Client: The target is the bacterial thiamine biosynthesis protein ThiS.

Target sequence: MEIRINGREERRKACSIAELVAGRGLTAGSLIVEHNGRIIKQDDWGEVMLGQGDVLEMLNFVGGG

Starting nanobody: QVQLVETGGGLVQAGGSLRLSCAASGRTSNIYVMAWFRQAPGTEREFVALIKDDGITYYADSVKGRFVISRDNDKNMAYLQMNSLKSEDTAIYYCGALERRVLGGGAYEPTGAYWGQGTQVTVSS

Computed backbone of the complex, before any changes:
Amino acid sequence: MEIRINGREERRKACSIAELVAGRGLTAGSLIVEHNGRIIKQDDWGEVMLGQGDVLEMLNFVGGG
Amino acid sequence: QVQLVETGGGLVQAGGSLRLSCAASGRTSNIYVMAWFRQAPGTEREFVALIKDDGITYYADSVKGRFVISRDNDKNMAYLQMNSLKSEDTAIYYCGALERRVLGGGAYEPTGAYWGQGTQVTVSS
């Protein structure tokens, strides 16, 4: 399937938001995920499956000084 | 690089209000998100609110209806108006900012994240 993450298209197998986050090595505490215009809480990431044409923004506040 | 400085913290009674300010300085032209997080002792840092450069806002459920985030892009300021404060709002509040580089065709690349040093908010009963 093709999805768009931070404005870039990616081809990948179907997965949940939780699987995407884990596969990218991101930590949950400072990551805000927007899926198709809605913020999805960390507790719900495992229940949301990504589909063809989905749009995500990953707002990662990592590395704070 | 970008530096963030929070002000406006202090001691307030439950039911009261405070307004926090975050001043961004340095190379601020590529900042597209400003946000507030908070951390109480013994807890993990928690998202509070964010505002994008186009004015779209999001809030944590625990603060919806009580807190209002705003920004002044000309002055590189973000504000958090905190109303109806509760003792559970006691925390160090951190300003955060995200930087991106636009690549064209709607694509962009995250280029950095920045944090301030925090400001203490204490809500007494």

Consultant: Every structure and outcome here is a computational prediction, untested by experiment.

Client: Numbering sequentially along each chain, the nanobody's K52 in CDR2 forms salt bridges with target E34 and E57. Does K52G compromise predicted binding?

Consultant: Yes, it compromises it, and no reliable binding pose emerges. Glycine removes the positive charge between two acidic side chains, which probably costs the binder an anchor. The starting design remains the parent, the best design so far.

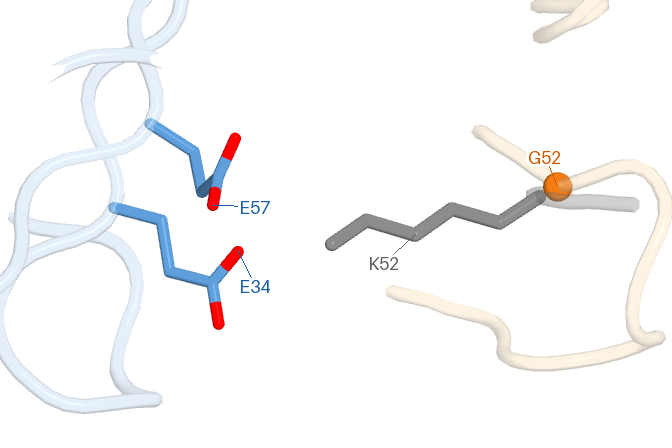
K52G beside target E34 and E57, with the old side chain gray, the new residue orange and target residues blue. Here and below, any dashes link polar atoms that lie close in one sampled model; some don't hold up in repeat predictions, and the text doesn't count them.

Client: Does K52L, replacing that same bridging lysine, lose affinity for the target?

Consultant: Yes, predicted affinity is lost. Leucine only grazes target E34, and binder Y58 loses its packing on E34 and its hydrogen bond to target G37. Binder V33 gains contact with target F61, but hydrophobic bulk seems a poor replacement for charge.

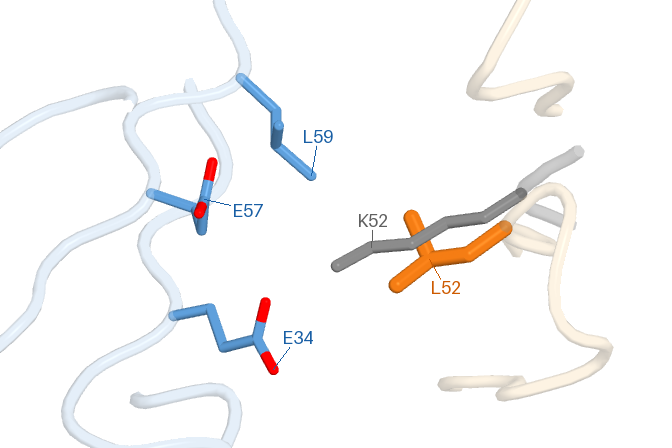
K52L with target E34, E57 and L59.

Client: Tell me whether K52Q, a polar replacement for the lysine, leaves binding better or worse than the parent's.

Consultant: Worse, by prediction, and the pose is uncertain. Glutamine can donate hydrogen bonds but is neutral, so polarity alone appears insufficient for these glutamates.

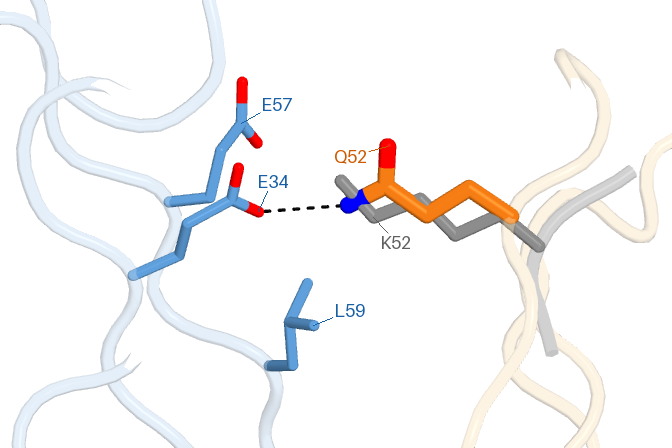
K52Q with target E34, E57 and L59.

Client: Y58 in CDR2 packs against target E34 and I39, and hydrogen-bonds to E34 and the G37 backbone. Is Y58H predicted to strengthen or weaken binding?

Consultant: Predicted to strengthen it, so this candidate becomes the parent. Histidine keeps the packing and the E34 hydrogen bond, giving up the bond to G37. The smaller polar ring may sit more comfortably by the glutamate, though the contacts alone don't explain the gain.

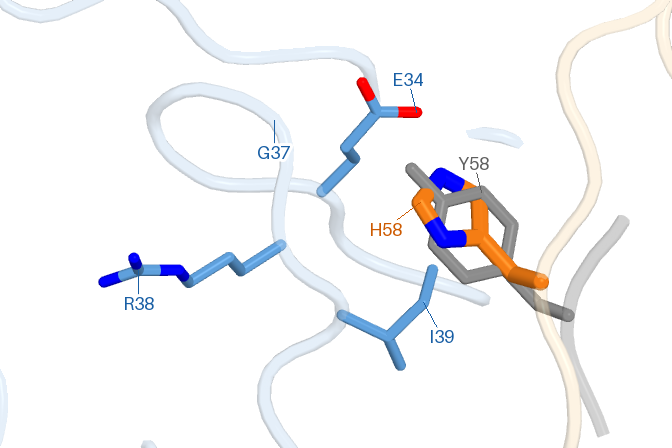
Y58H with target E34, G37, R38 and I39.

Client: H58 now holds target E34 and I39. After H58W, does the binder bind more or less avidly?

Consultant: Less avidly, the prediction suggests. Tryptophan lies against target G37, R38 and I39 and loses E34. Both tyrosine and histidine hydrogen-bond to that glutamate, so the bond probably matters more than extra ring surface.

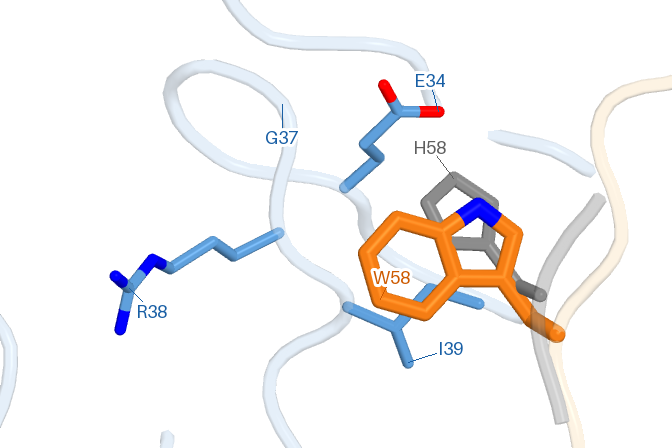
H58W with target E34, G37, R38 and I39.

Client: G112 in CDR3 has no consistent contact with the target. Assess whether G112V damages binding.

Consultant: It does; predicted binding suffers. Valine finds no lasting partner either. Binder Y108 loses a hydrogen bond to target N6, although Y108 and binder V33 gain packing on target G7 and L59, respectively. The loop may need glycine's backbone freedom.

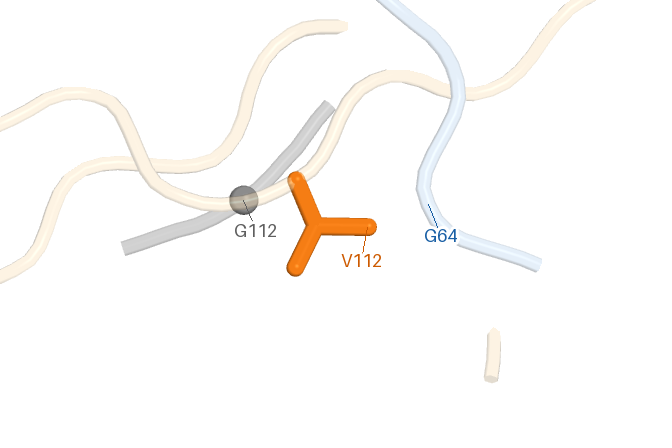
G112V with target G64.

Client: L50 in CDR2 lightly brushes target I32 and L59. Does L50K compromise binding relative to the parent?

Consultant: Yes, the prediction is weaker. Yet lysine packs against both residues and forms a salt bridge with target E34, while binder H58 gains a hydrogen bond to the target G37 backbone. These contacts don't explain the loss; perhaps burying a charge among hydrophobic residues costs more than the bridge repays.

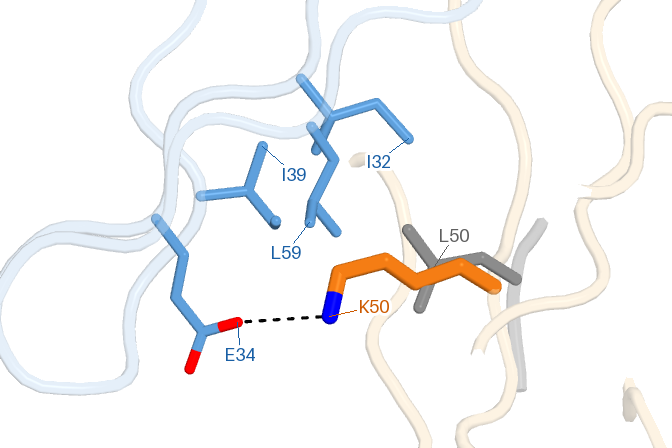
L50K with target I32, E34, I39 and L59.

Client: V33 in CDR1 sits at the edge of target L59 and F61. Does the V33A variant lose affinity?

Consultant: Yes, it is expected to. Alanine retains only a faint contact with F61. Binder L50 now packs against both target residues, but apparently cannot make up for valine's two methyl groups beside this hydrophobic patch.

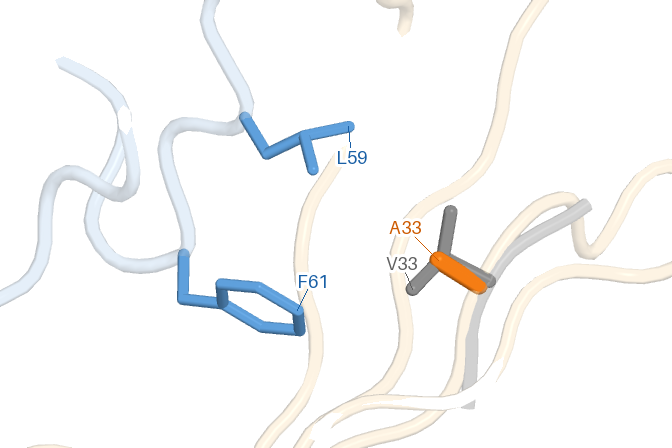
V33A with target L59 and F61.

Client: Y32, also in CDR1, just reaches target L59. Tell me whether Y32V leaves binding better or worse.

Consultant: Worse, as modelled. Valine makes no persistent target contact, and binder H58 loses its hydrogen bond and packing with target E34, though binder V33 gains packing on L59. The tyrosine may help position the binder more than its light contact suggests.

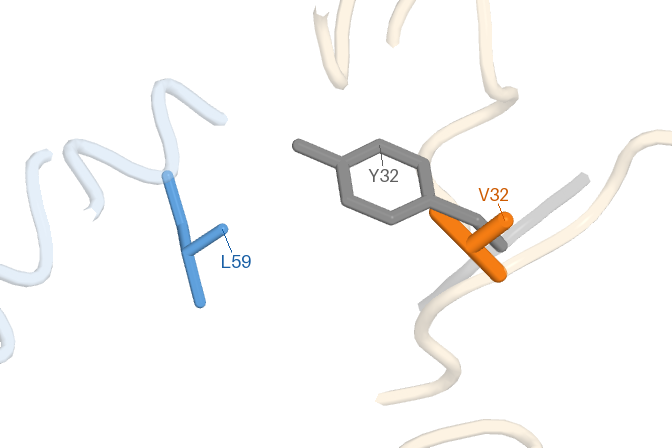
Y32V with target L59.

Client: L103 in CDR3 grazes target R8. Is L103I predicted to strengthen or weaken binding?

Consultant: Neither; predicted binding stays about the same, and the parent is kept. Isoleucine grazes R8 too, so side-chain branching probably matters little at this peripheral spot.

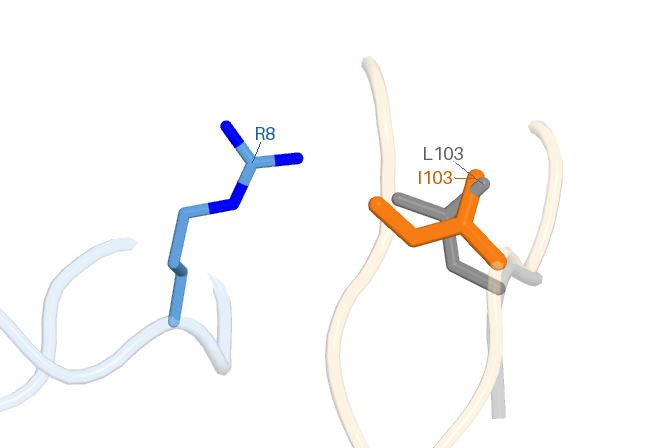
L103I with target R8.

Client: Back at K52 and its salt bridges to target E34 and E57, does K52F make the binder bind more or less avidly?

Consultant: Less avidly, according to the prediction. Phenylalanine rests on target L59 and leaves both glutamates without their lysine. Small, aliphatic, polar and aromatic replacements all fall short, which points to the positive charge as what counts.

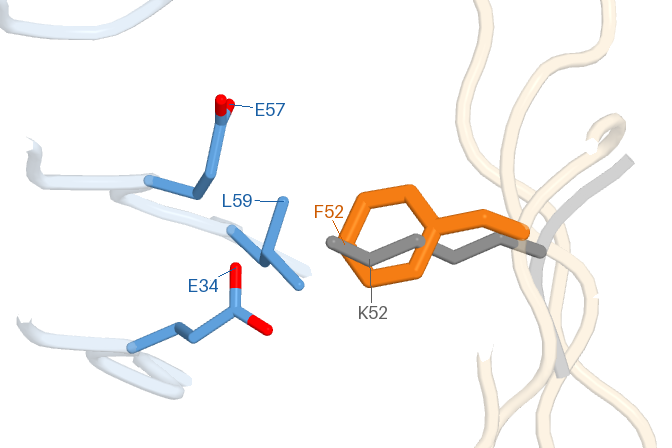
K52F with target E34, E57 and L59.

Client: Y108 in CDR3 packs against and hydrogen-bonds to target N6 and E57, including a backbone-to-backbone bond with N6. Assess whether Y108V damages binding.

Consultant: It does; computed binding suffers. Valine keeps only the packing on N6. Binder V33 and W115 pick up contacts with target L59 and G64, respectively, but these seem a poor trade for tyrosine's reach and hydrogen bonds.

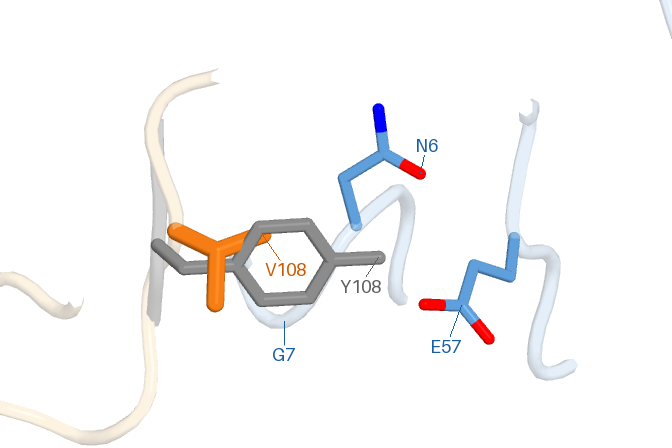
Y108V with target N6, G7 and E57.

Client: A113 in CDR3 lies against target F61. Does A113S compromise binding relative to the parent?

Consultant: No, it's a predicted improvement, and this candidate becomes the parent, carrying Y58H along. Serine keeps the F61 contact and hydrogen-bonds to the backbone of target V62. The binder's framework W115 shifts its hydrogen bond from the F61 backbone to that of V62 and packs against target G63. A small hydroxyl-bearing residue likely helps secure the target's tail without crowding it.

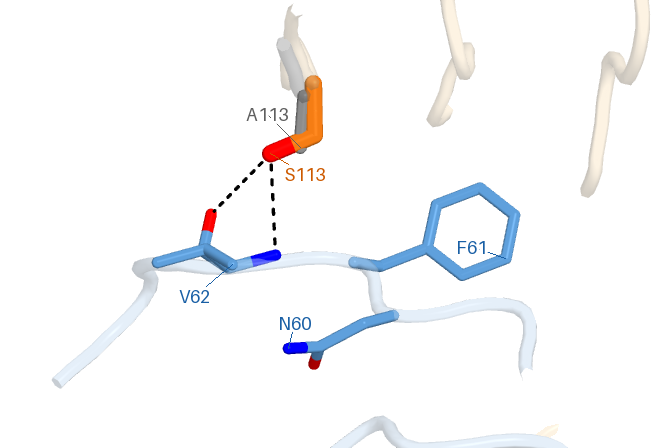
A113S with target N60, F61 and V62.

Client: G96, at the base of CDR3, scarcely reaches target F61. Does the G96A variant lose affinity?

Consultant: No, it gains predicted affinity and becomes the parent. The new methyl group packs against F61, plausibly filling a small gap beside the ring. Binder Y32 also moves from target L59 to pack against and hydrogen-bond with target E57, while binder V33 takes up contact with L59.

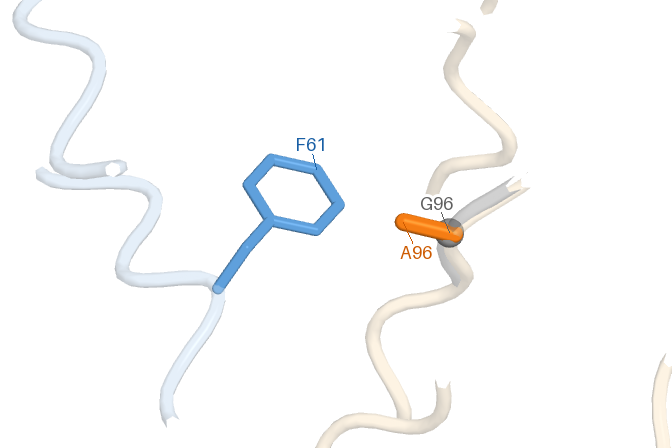
G96A with target F61.

Client: G105 in CDR3 has only a glancing contact with target G7. Tell me whether G105R leaves binding better or worse.

Consultant: Neither; predicted binding looks about equal, so the parent stays. Arginine has the same marginal contact, and its long charged side chain probably points into solvent.

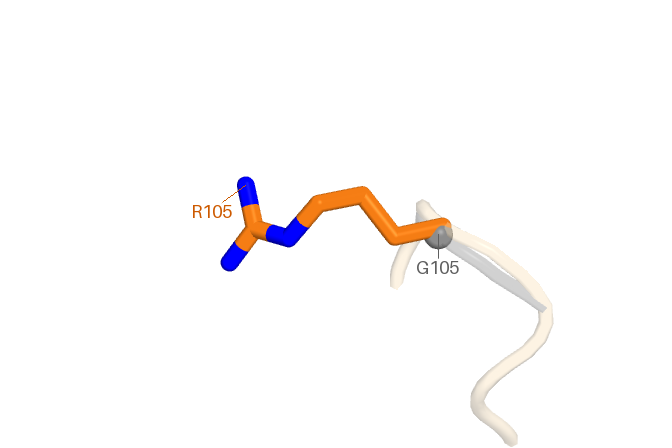
G105R, with no target residue close enough to be drawn.

Client: S113 packs against target F61 and hydrogen-bonds to the V62 backbone. Is S113V predicted to strengthen or weaken binding?

Consultant: Predicted to weaken it greatly. Valine contacts target F61 and G63 but has no hydroxyl for V62. Binder Y32 slips from target E57 back to L59, and binder V33 loses F61. Alanine also lacks a hydroxyl, so the size of this drop may reflect branched bulk disturbing the fit as well.

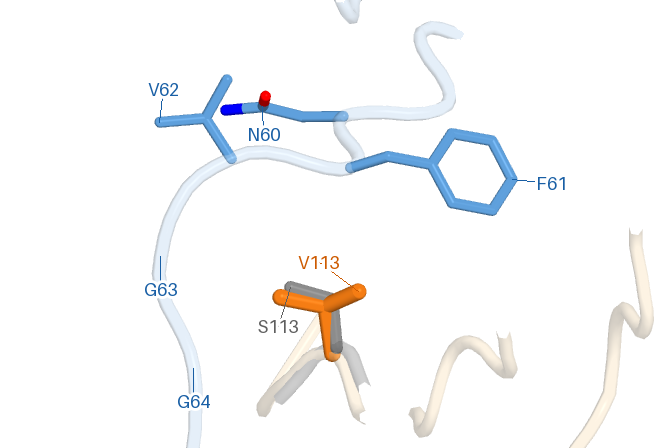
S113V with target N60, F61, V62, G63 and G64.

Client: A96 rests against target F61. After A96Y, does the binder bind more or less avidly?

Consultant: Far less avidly, in the prediction. Tyrosine still contacts F61, but binder A35, F37 and L98 lose their packing on target F61, S30 and L59, respectively. Binder Y108 gains contact with target G7, and binder E109 a salt bridge with target R8. The site seems to have room for a methyl group, whereas a ring pries the core apart.

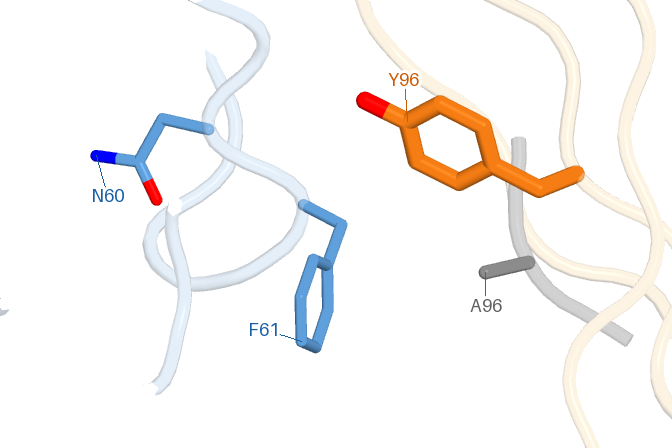
A96Y with target N60 and F61.

Client: A97 in CDR3 is only marginally in contact with target F61. Assess whether A97I damages binding.

Consultant: It doesn't; predicted binding is stable, and the parent is retained. Isoleucine engages F61 no more than alanine does, suggesting that this side chain faces away from the ring.

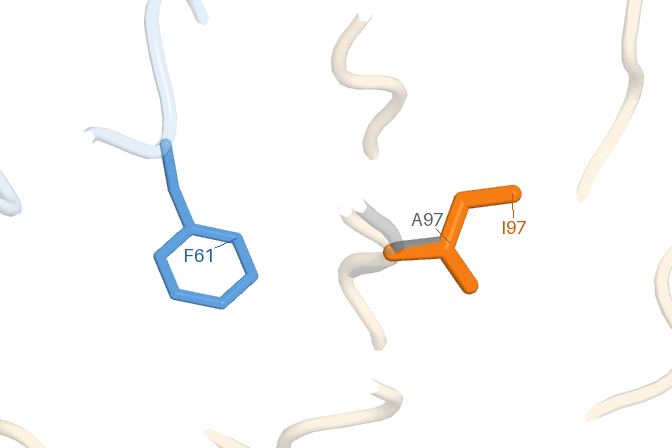
A97I with target F61.

Client: Which design is best overall?

Consultant: The one carrying Y58H, G96A and A113S. It is predicted to bind far better than the starting nanobody, with a confidently modelled interface.

Final sequence: QVQLVETGGGLVQAGGSLRLSCAASGRTSNIYVMAWFRQAPGTEREFVALIKDDGITHYADSVKGRFVISRDNDKNMAYLQMNSLKSEDTAIYYCAALERRVLGGGAYEPTGSYWGQGTQVTVSS

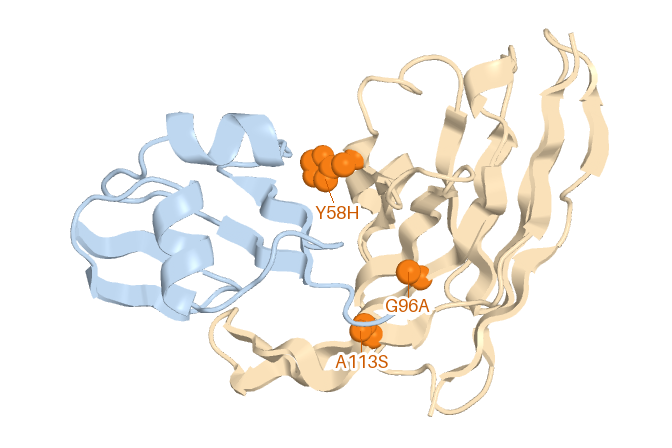
The final complex, with the target pale blue, the binder pale orange and the side chains that differ from the start as orange spheres.

Client: What does this target want from a binder?

Consultant: The predictions favor a snug hydrophobic cradle for target F61, formed by binder V33, A35, F37, A96, L98, S113 and W115. Binder V33 and L98 also cover target L59, while F37 and F47 cover target I32. Small residues do best at binder positions 96 and 113: alanine to meet the ring, and serine to bond with the target's V62 backbone alongside W115.

For the target's acidic pair, E34 and E57, they favor lysine at binder position 52, histidine at 58 to hydrogen-bond with E34, and tyrosines at 32 and 108 to bond with E57, the latter also holding target N6. Binder positions 97, 103 and 105 tolerate the substitutions tried, without predicted benefit.

They argue against neutralizing the binder's K52, shrinking Y32, V33 or Y108, placing lysine at 50, or adding bulk at 58, 96, 112 or 113, even where a substitution brings new contacts.